# Mutating a minibinder against an Alteromonas DUF1415 domain-containing protein

Target, a DUF1415 domain-containing protein from Alteromonas: MEQLTIETALAATRFWLQNVVIGENFCPFAKREFERQTIRYVSCDMHSIDQQAEMVLQECAYLENNSAVETTLIIYHPAHREVAQAQHNIYNFDDYLVLAELAQSTKTRAGYDGLFQLATFHPDYCFAGEPAHDASNFTNRSPLPTLHIIREASIDRALKTYKNPEQIPAVNIERARALGTGYFENWLAKAFRASSQ

Starting minibinder: ERYRVRESFRDDDGDVEIDDGNLQVDYRDGDTPYRLERFYLFEIGGELYIIAVLRAEDDRTHDRAGMRLFTFVLEPD

The two are predicted to dock like this:
Amino acid sequence: MEQLTIETALAATRFWLQNVVIGENFCPFAKREFERQTIRYVSCDMHSIDQQAEMVLQECAYLENNSAVETTLIIYHPAHREVAQAQHNIYNFDDYLVLAELAQSTKTRAGYDGLFQLATFHPDYCFAGEPAHDASNFTNRSPLPTLHIIREASIDRALKTYKNPEQIPAVNIERARALGTGYFENWLAKAFRASSQ
Amino acid sequence: ERYRVRESFRDDDGDVEIDDGNLQVDYRDGDTPYRLERFYLFEIGGELYIIAVLRAEDDRTHDRAGMRLFTFVLEPD
């Protein structure tokens, strides 16, 4: 109970990605990588934010050296007991944002801008400018705190084939609101049940 | 040891700066002033990072819209 297994963390995230993000076409770029089986899923159970951010650098280096892997999802699942003792709790969205900022800054300082960008996902995700209760936030509400490392080249390639890429955020907002918060909550609950057997 | 700011995020509504070892905050979004809520110091790859968390002075609900993050990378002289 206090230790979410690596298998459970990865399985819940894959289930959510398949059924919500891809299933409702919120991220066309993820669909391609999922179908090609080129997504690397890695777990991080370390509770220190510096170690959590350093894993982003490690995975950027991995992607540089492993062109067959298109993208990496880092899935954070430290024990709740350990984060209660730490200065920061990644399950708190504000603390997660500090991690995301640190990871972005270290990625920039390591010279990875132009090669990789980060996408952010969190169970309590809230877009700037959106009320916390708005259904549009669910495009980014993952089962566990997650950082997604995406090759700039992959984004460029995907955008060339997409008709109106500038409309993706507005279309996602409309669709998420039309589906409603209960729809997403049901899928998220299923993700944990499906992975726990 | 003395440190120099190498990078900071700024916009046209004001500054968050380090002056003589102290964070200086004169930042606003439109007419809304922000205050320093807290800051963090991290060392990664031999570099020192400060992340300042600012909160809109009128933000009573801790909305993300009332939050701003600024990063400073410091290096020894």

All structures and binding effects described here were computed, and none was measured.

## p.Glu7Arg

The takeaway for p.Glu7Arg was that predicted binding deteriorated. The binder's Glu7, on strand 1, had formed a salt bridge with the target's Arg109, whereas arginine found no steady partner. Binder Thr71 also lost its hydrogen bond to target Ser105. Giving up the favorable charge pair was the likely cost, and the starting sequence remained the working design.

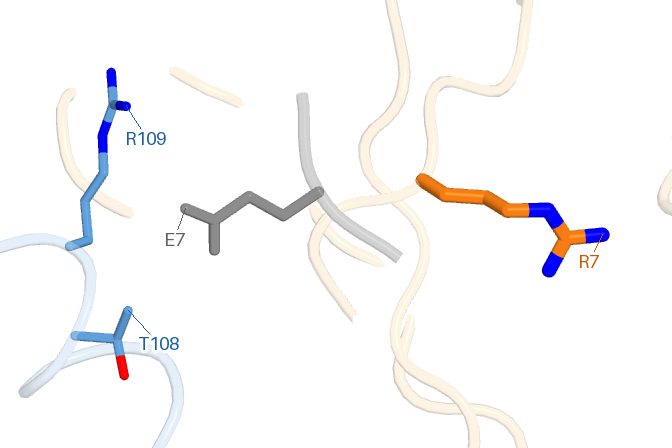
The p.Glu7Arg site near target Thr108 and Arg109, with the old side chain gray, the new one orange and target residues blue. In every panel, a dashed line is a polar contact in that particular model; some don't hold up in repeat predictions, and the text doesn't count them.

## p.Met67Gln

With p.Met67Gln in place, the binder appeared to match the working design in predicted binding. On strand 6, methionine had rested against the target's Asp94 and Leu97, which the more polar glutamine only grazed. Salt bridges from binder Arg38 to target Asp95 and binder Arg55 to target Asp94 also disappeared, suggesting that these contacts contributed little. The mutation was set aside.

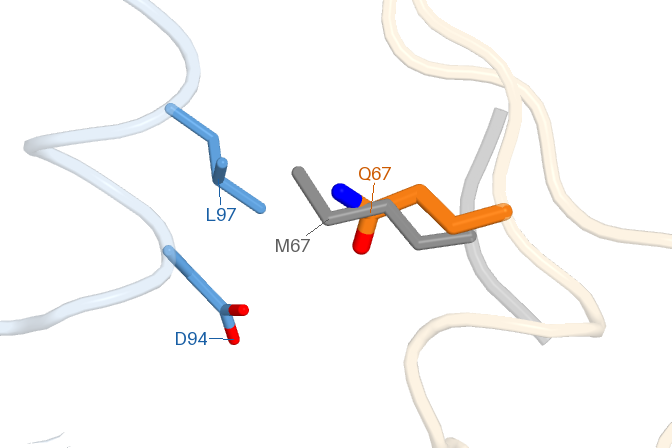
The p.Met67Gln site with target Asp94 and Leu97.

## p.Val73Leu

Compared with the working design, p.Val73Leu was predicted to enhance affinity. Both side chains at this strand 6 position lay against the target's Arg109, and binder Tyr40 gained contact with target Gln87. Arginine has a hydrocarbon stem beneath its charged tip, which the longer leucine may have covered better. Leu73 entered the working design.

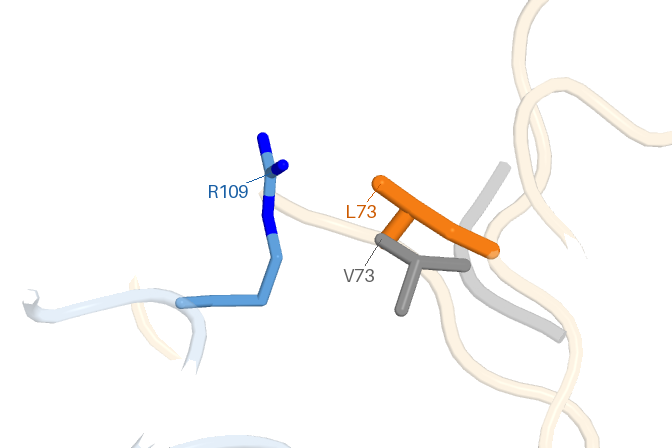
The p.Val73Leu site with target Arg109.

## p.Glu7Phe

For p.Glu7Phe, the verdict was weaker predicted binding. Phenylalanine gave up the salt bridge to target Arg109 and made no lasting contact in return, while binder Tyr40 lost touch with target Gln87. A positive and a neutral replacement had now both fared worse, pointing to the missing negative charge as the shared cause. Glu7 stayed.

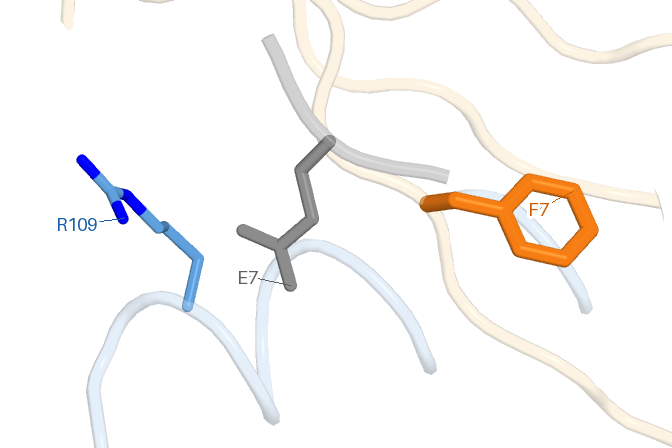
The p.Glu7Phe site with target Arg109.

## p.Ile44Val and p.Asp63Thr

With p.Ile44Val and p.Asp63Thr in place, the binder was predicted to outbind the working design. On strand 4, Ile44 had touched the target's Leu102 and Thr106. The smaller valine kept both and added Asp50, Ala53 and Glu54. Binder Gly45 gained a backbone hydrogen bond to target Glu54, although binder Arg64 lost one to the backbone of target Cys126.

Loop position 63 had no steady target contact before or after. Valine may have let the strand settle closer, but the two mutations were not tested separately. Both were carried forward.

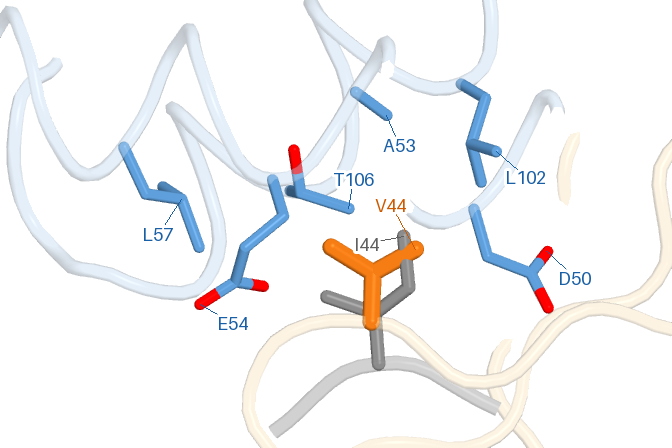
The p.Ile44Val site with target Asp50, Ala53, Glu54, Leu57, Leu102 and Thr106.

## p.Gly45Asn

Relative to the working design, p.Gly45Asn was predicted to preserve affinity. This loop position exchanged its backbone hydrogen bond to target Glu54 for contact with target Leu57, and binder Val44 lost target Ala53. The gain and losses plausibly cancelled, and glycine was retained.

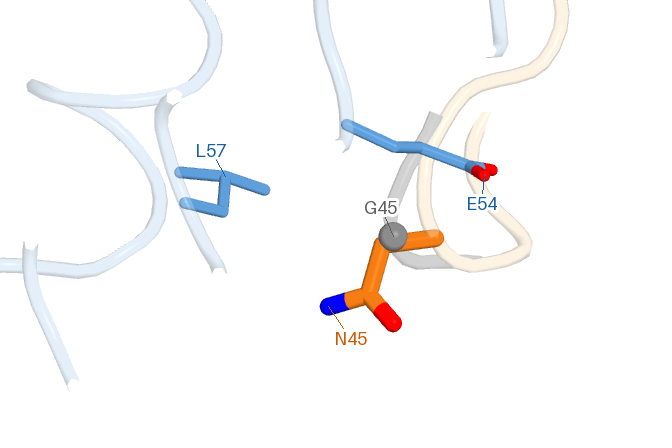
The p.Gly45Asn site with target Glu54 and Leu57.

## p.Arg64Thr and p.Ala65Leu

The takeaway for p.Arg64Thr with p.Ala65Leu was that predicted binding deteriorated sharply. From a binder loop, Arg64 had reached the target's Leu97, Cys126 and Ala128, while Ala65 had brushed Ala128. Neither replacement held a steady contact, and a new one between binder Thr71 and target Glu101 did not compensate. Threonine was perhaps too short to span the gap, though leucine could also have disturbed the loop. Both were discarded.

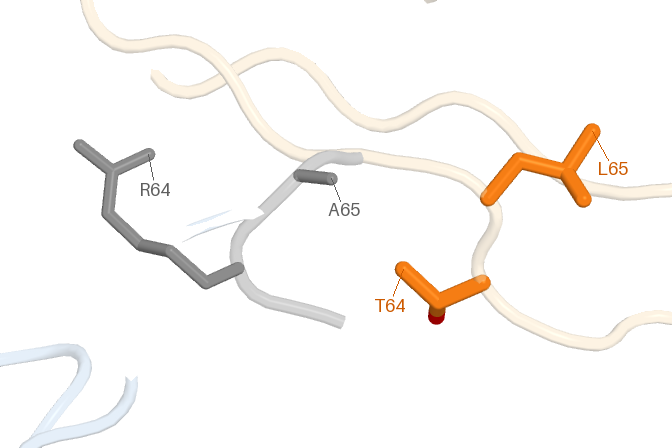
The p.Arg64Thr and p.Ala65Leu sites, with the old binder superimposed on the new pose.

## p.Leu69Val

Carrying p.Leu69Val, the binder appeared to equal the working design in modelled affinity. Leucine, on strand 6, had contacted the target's Leu97, Val98 and Glu101, but valine reached only Glu101. Nearby, binder Thr71 gained packing and a backbone hydrogen bond with Glu101, possibly offsetting the lost hydrophobic contact. Leu69 remained.

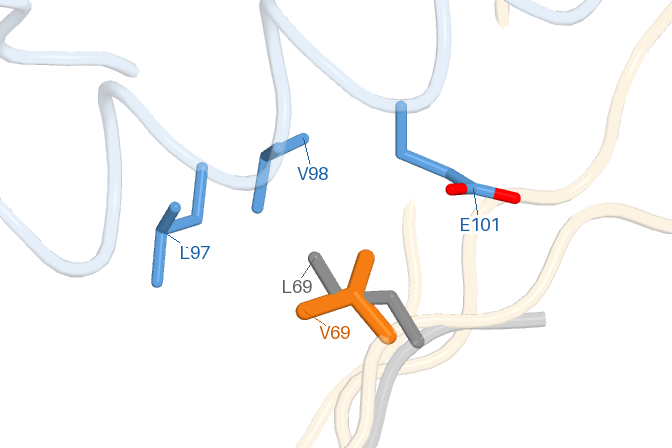
The p.Leu69Val site with target Leu97, Val98 and Glu101.

## p.Ala65Glu

Against the working design, p.Ala65Glu was expected to leave affinity about the same. Where alanine had skimmed target Ala128, glutamate formed a hydrogen bond to the backbone of target Gly129. Such a bond can yield little, because both partners must give up bonds to water. The mutation was not kept.

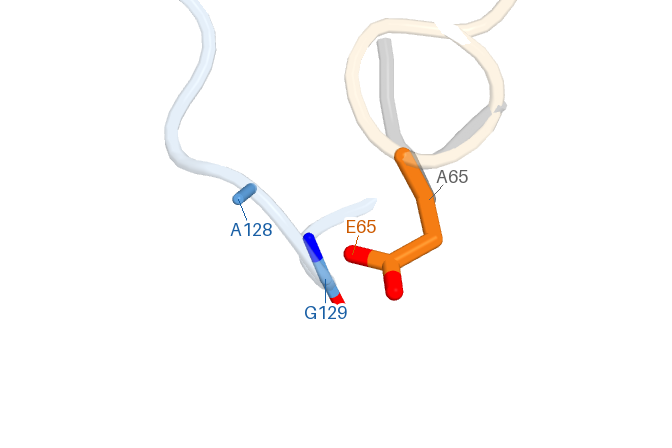
The p.Ala65Glu site with target Ala128 and Gly129.

## p.Met67Gln and p.Thr71Ser

For p.Met67Gln with p.Thr71Ser, the upshot was improved predicted binding. On strand 6, serine preserved threonine's hydrogen bonds to the target's Glu101 and Ser105. It traded packing against Ser105 for packing against Glu101 and added a backbone hydrogen bond to Glu101. Binder Arg64 regained its bond to the backbone of target Cys126, while binder Val44 lost target Ala53.

Gln67 again only grazed target Asp94 and Leu97, and the salt bridges from binder Arg38 and Arg55 again vanished. Since p.Met67Gln alone had been neutral, serine was the likelier contributor, although that comparison came from an earlier design. Both mutations joined the working design.

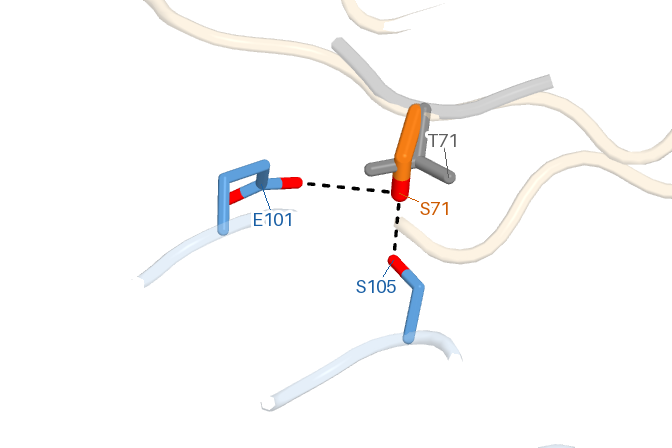
The p.Thr71Ser site with target Glu101 and Ser105.

## p.Ile51Val

With p.Ile51Val in place, the binder was predicted to outperform the working design. On strand 5, valine kept isoleucine's contacts with the target's Val98, Glu101 and Leu102. The differences lay on neighboring strand 4, where Phe42 gained contact with target Asp50 and Glu43 made a backbone hydrogen bond to it, while Val44 lost it. Removing one carbon may have let the sheet sit more snugly against the target's helices. Val51 was adopted.

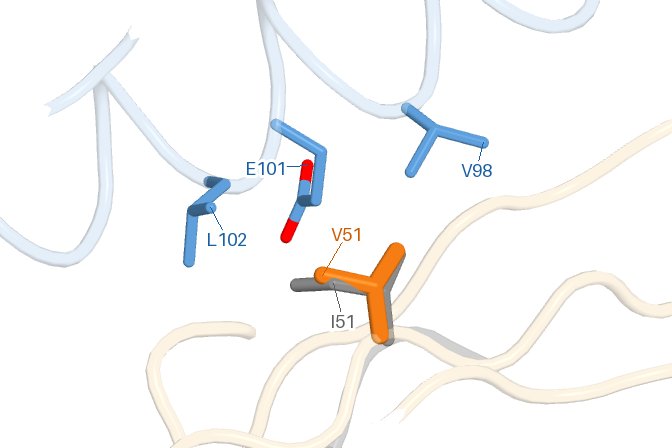
The p.Ile51Val site with target Val98, Glu101 and Leu102.

## p.Tyr40His

Compared with the working design, p.Tyr40His was predicted to maintain affinity. Like tyrosine, histidine at this strand 4 position lay against the target's His88 and Val98, and it added a hydrogen bond to His88. Either ring seemed able to fill the space, with no evident reward for the extra bond. Tyr40 stayed.

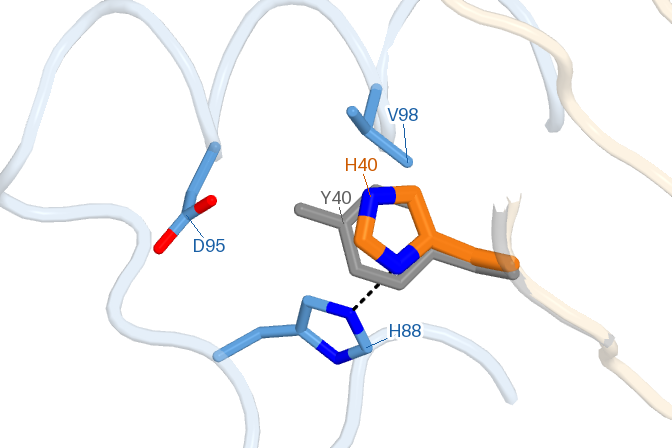
The p.Tyr40His site with target His88, Asp95 and Val98.

## p.Arg10Met

The takeaway for p.Arg10Met was that predicted binding improved. Neither side chain at this loop position touched the target steadily, and binder Phe9 lost its contact with target Arg109. The contacts therefore did not explain the gain. Met10 was carried forward.

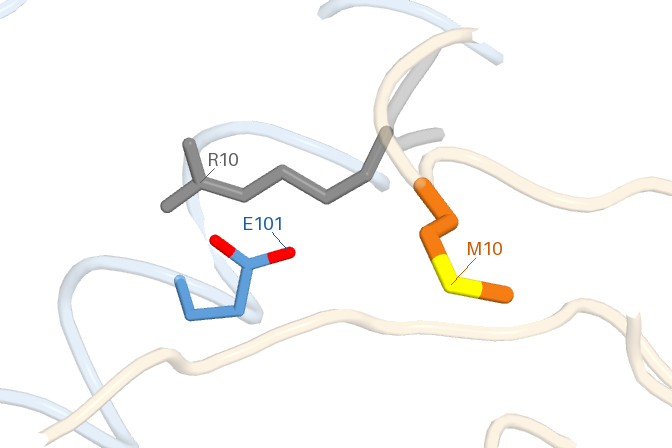
The p.Arg10Met site with target Glu101.

## p.Tyr40Trp and p.Tyr49Arg

With p.Tyr40Trp and p.Tyr49Arg in place, the binder appeared to fall far below the working design in predicted affinity. Trp40 kept target Val98 but lost His88. On strand 5, Arg49 retained tyrosine's contacts with the target's Leu102, Thr106 and Arg109, but brought its positive charge close to that of Arg109.

Binder Val44 gained target Asp50 and Ala53 without rescuing the candidate. Charge repulsion, a poor fit for the bulky tryptophan, or both could have been responsible. Neither mutation was kept.

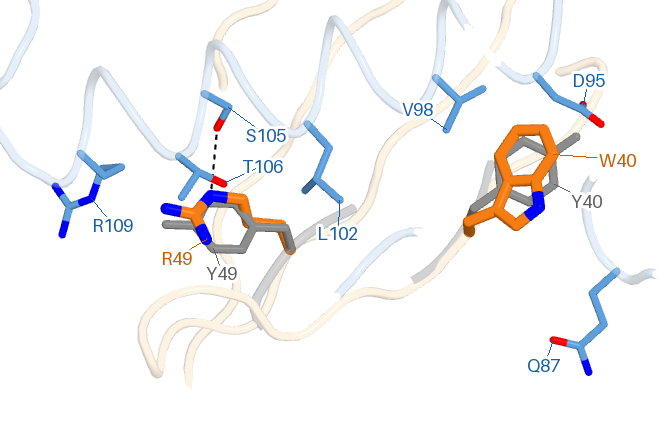
The p.Tyr40Trp and p.Tyr49Arg sites with target Gln87, Asp95, Val98, Leu102, Ser105, Thr106 and Arg109.

## p.Arg64Tyr

Relative to the working design, p.Arg64Tyr was predicted to preserve affinity. Tyrosine kept arginine's contacts with the target's Leu97 and Cys126, lost Ala128, and added Phe93 and Asp94, forming a hydrogen bond with Asp94. This suggested that the position depended more on reach and contact area than on positive charge. Arg64 was retained.

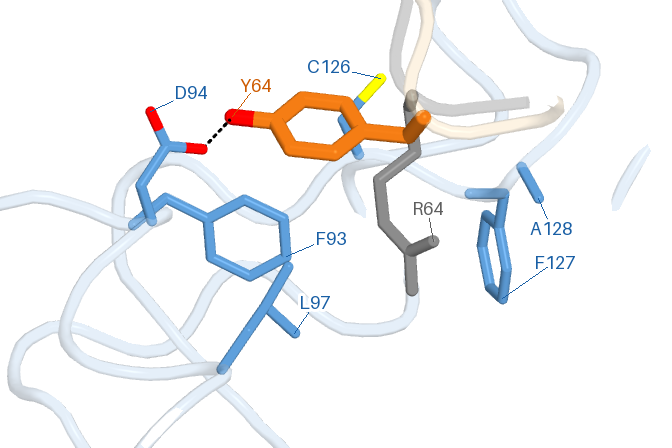
The p.Arg64Tyr site with target Phe93, Asp94, Leu97, Cys126, Phe127 and Ala128.

## The final design and what the predictions favored

The best design was the candidate that introduced p.Arg10Met, which also carried p.Ile44Val, p.Ile51Val, p.Asp63Thr, p.Met67Gln, p.Thr71Ser and p.Val73Leu. It was predicted to bind far better than the starting design, through a confidently modelled interface.

Final sequence: ERYRVRESFMDDDGDVEIDDGNLQVDYRDGDTPYRLERFYLFEVGGELYIVAVLRAEDDRTHTRAGQRLFSFLLEPD

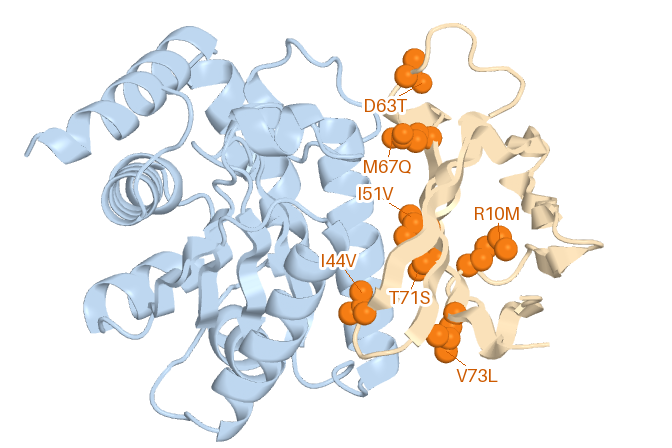
The final complex, with the target pale blue, the binder pale orange and side chains that differ from the start as orange spheres.

The predictions favored a binder sheet laid across the target's helices, with hydrophobic side chains at positions 40, 42, 44, 49, 51 and 69 covering the area around target Val98 and Leu102. Compact valine suited 51 and, as part of a paired change, 44. Position 40 accepted tyrosine or histidine, and 69 leucine or valine. At 71, a small hydroxyl side chain bonded to target Glu101 and Ser105, while loop position 64 was served by a large side chain, arginine or tyrosine, that reached target Leu97 and Cys126.

Around target Arg109, the predictions favored both charge pairing and packing: binder Glu7 and Glu47 supplied salt bridges, while Tyr49 and Leu73 lay against it. They argued against giving up the negative charge at 7, combining a short residue at 64 with leucine at 65, or combining tryptophan at 40 with arginine at 49.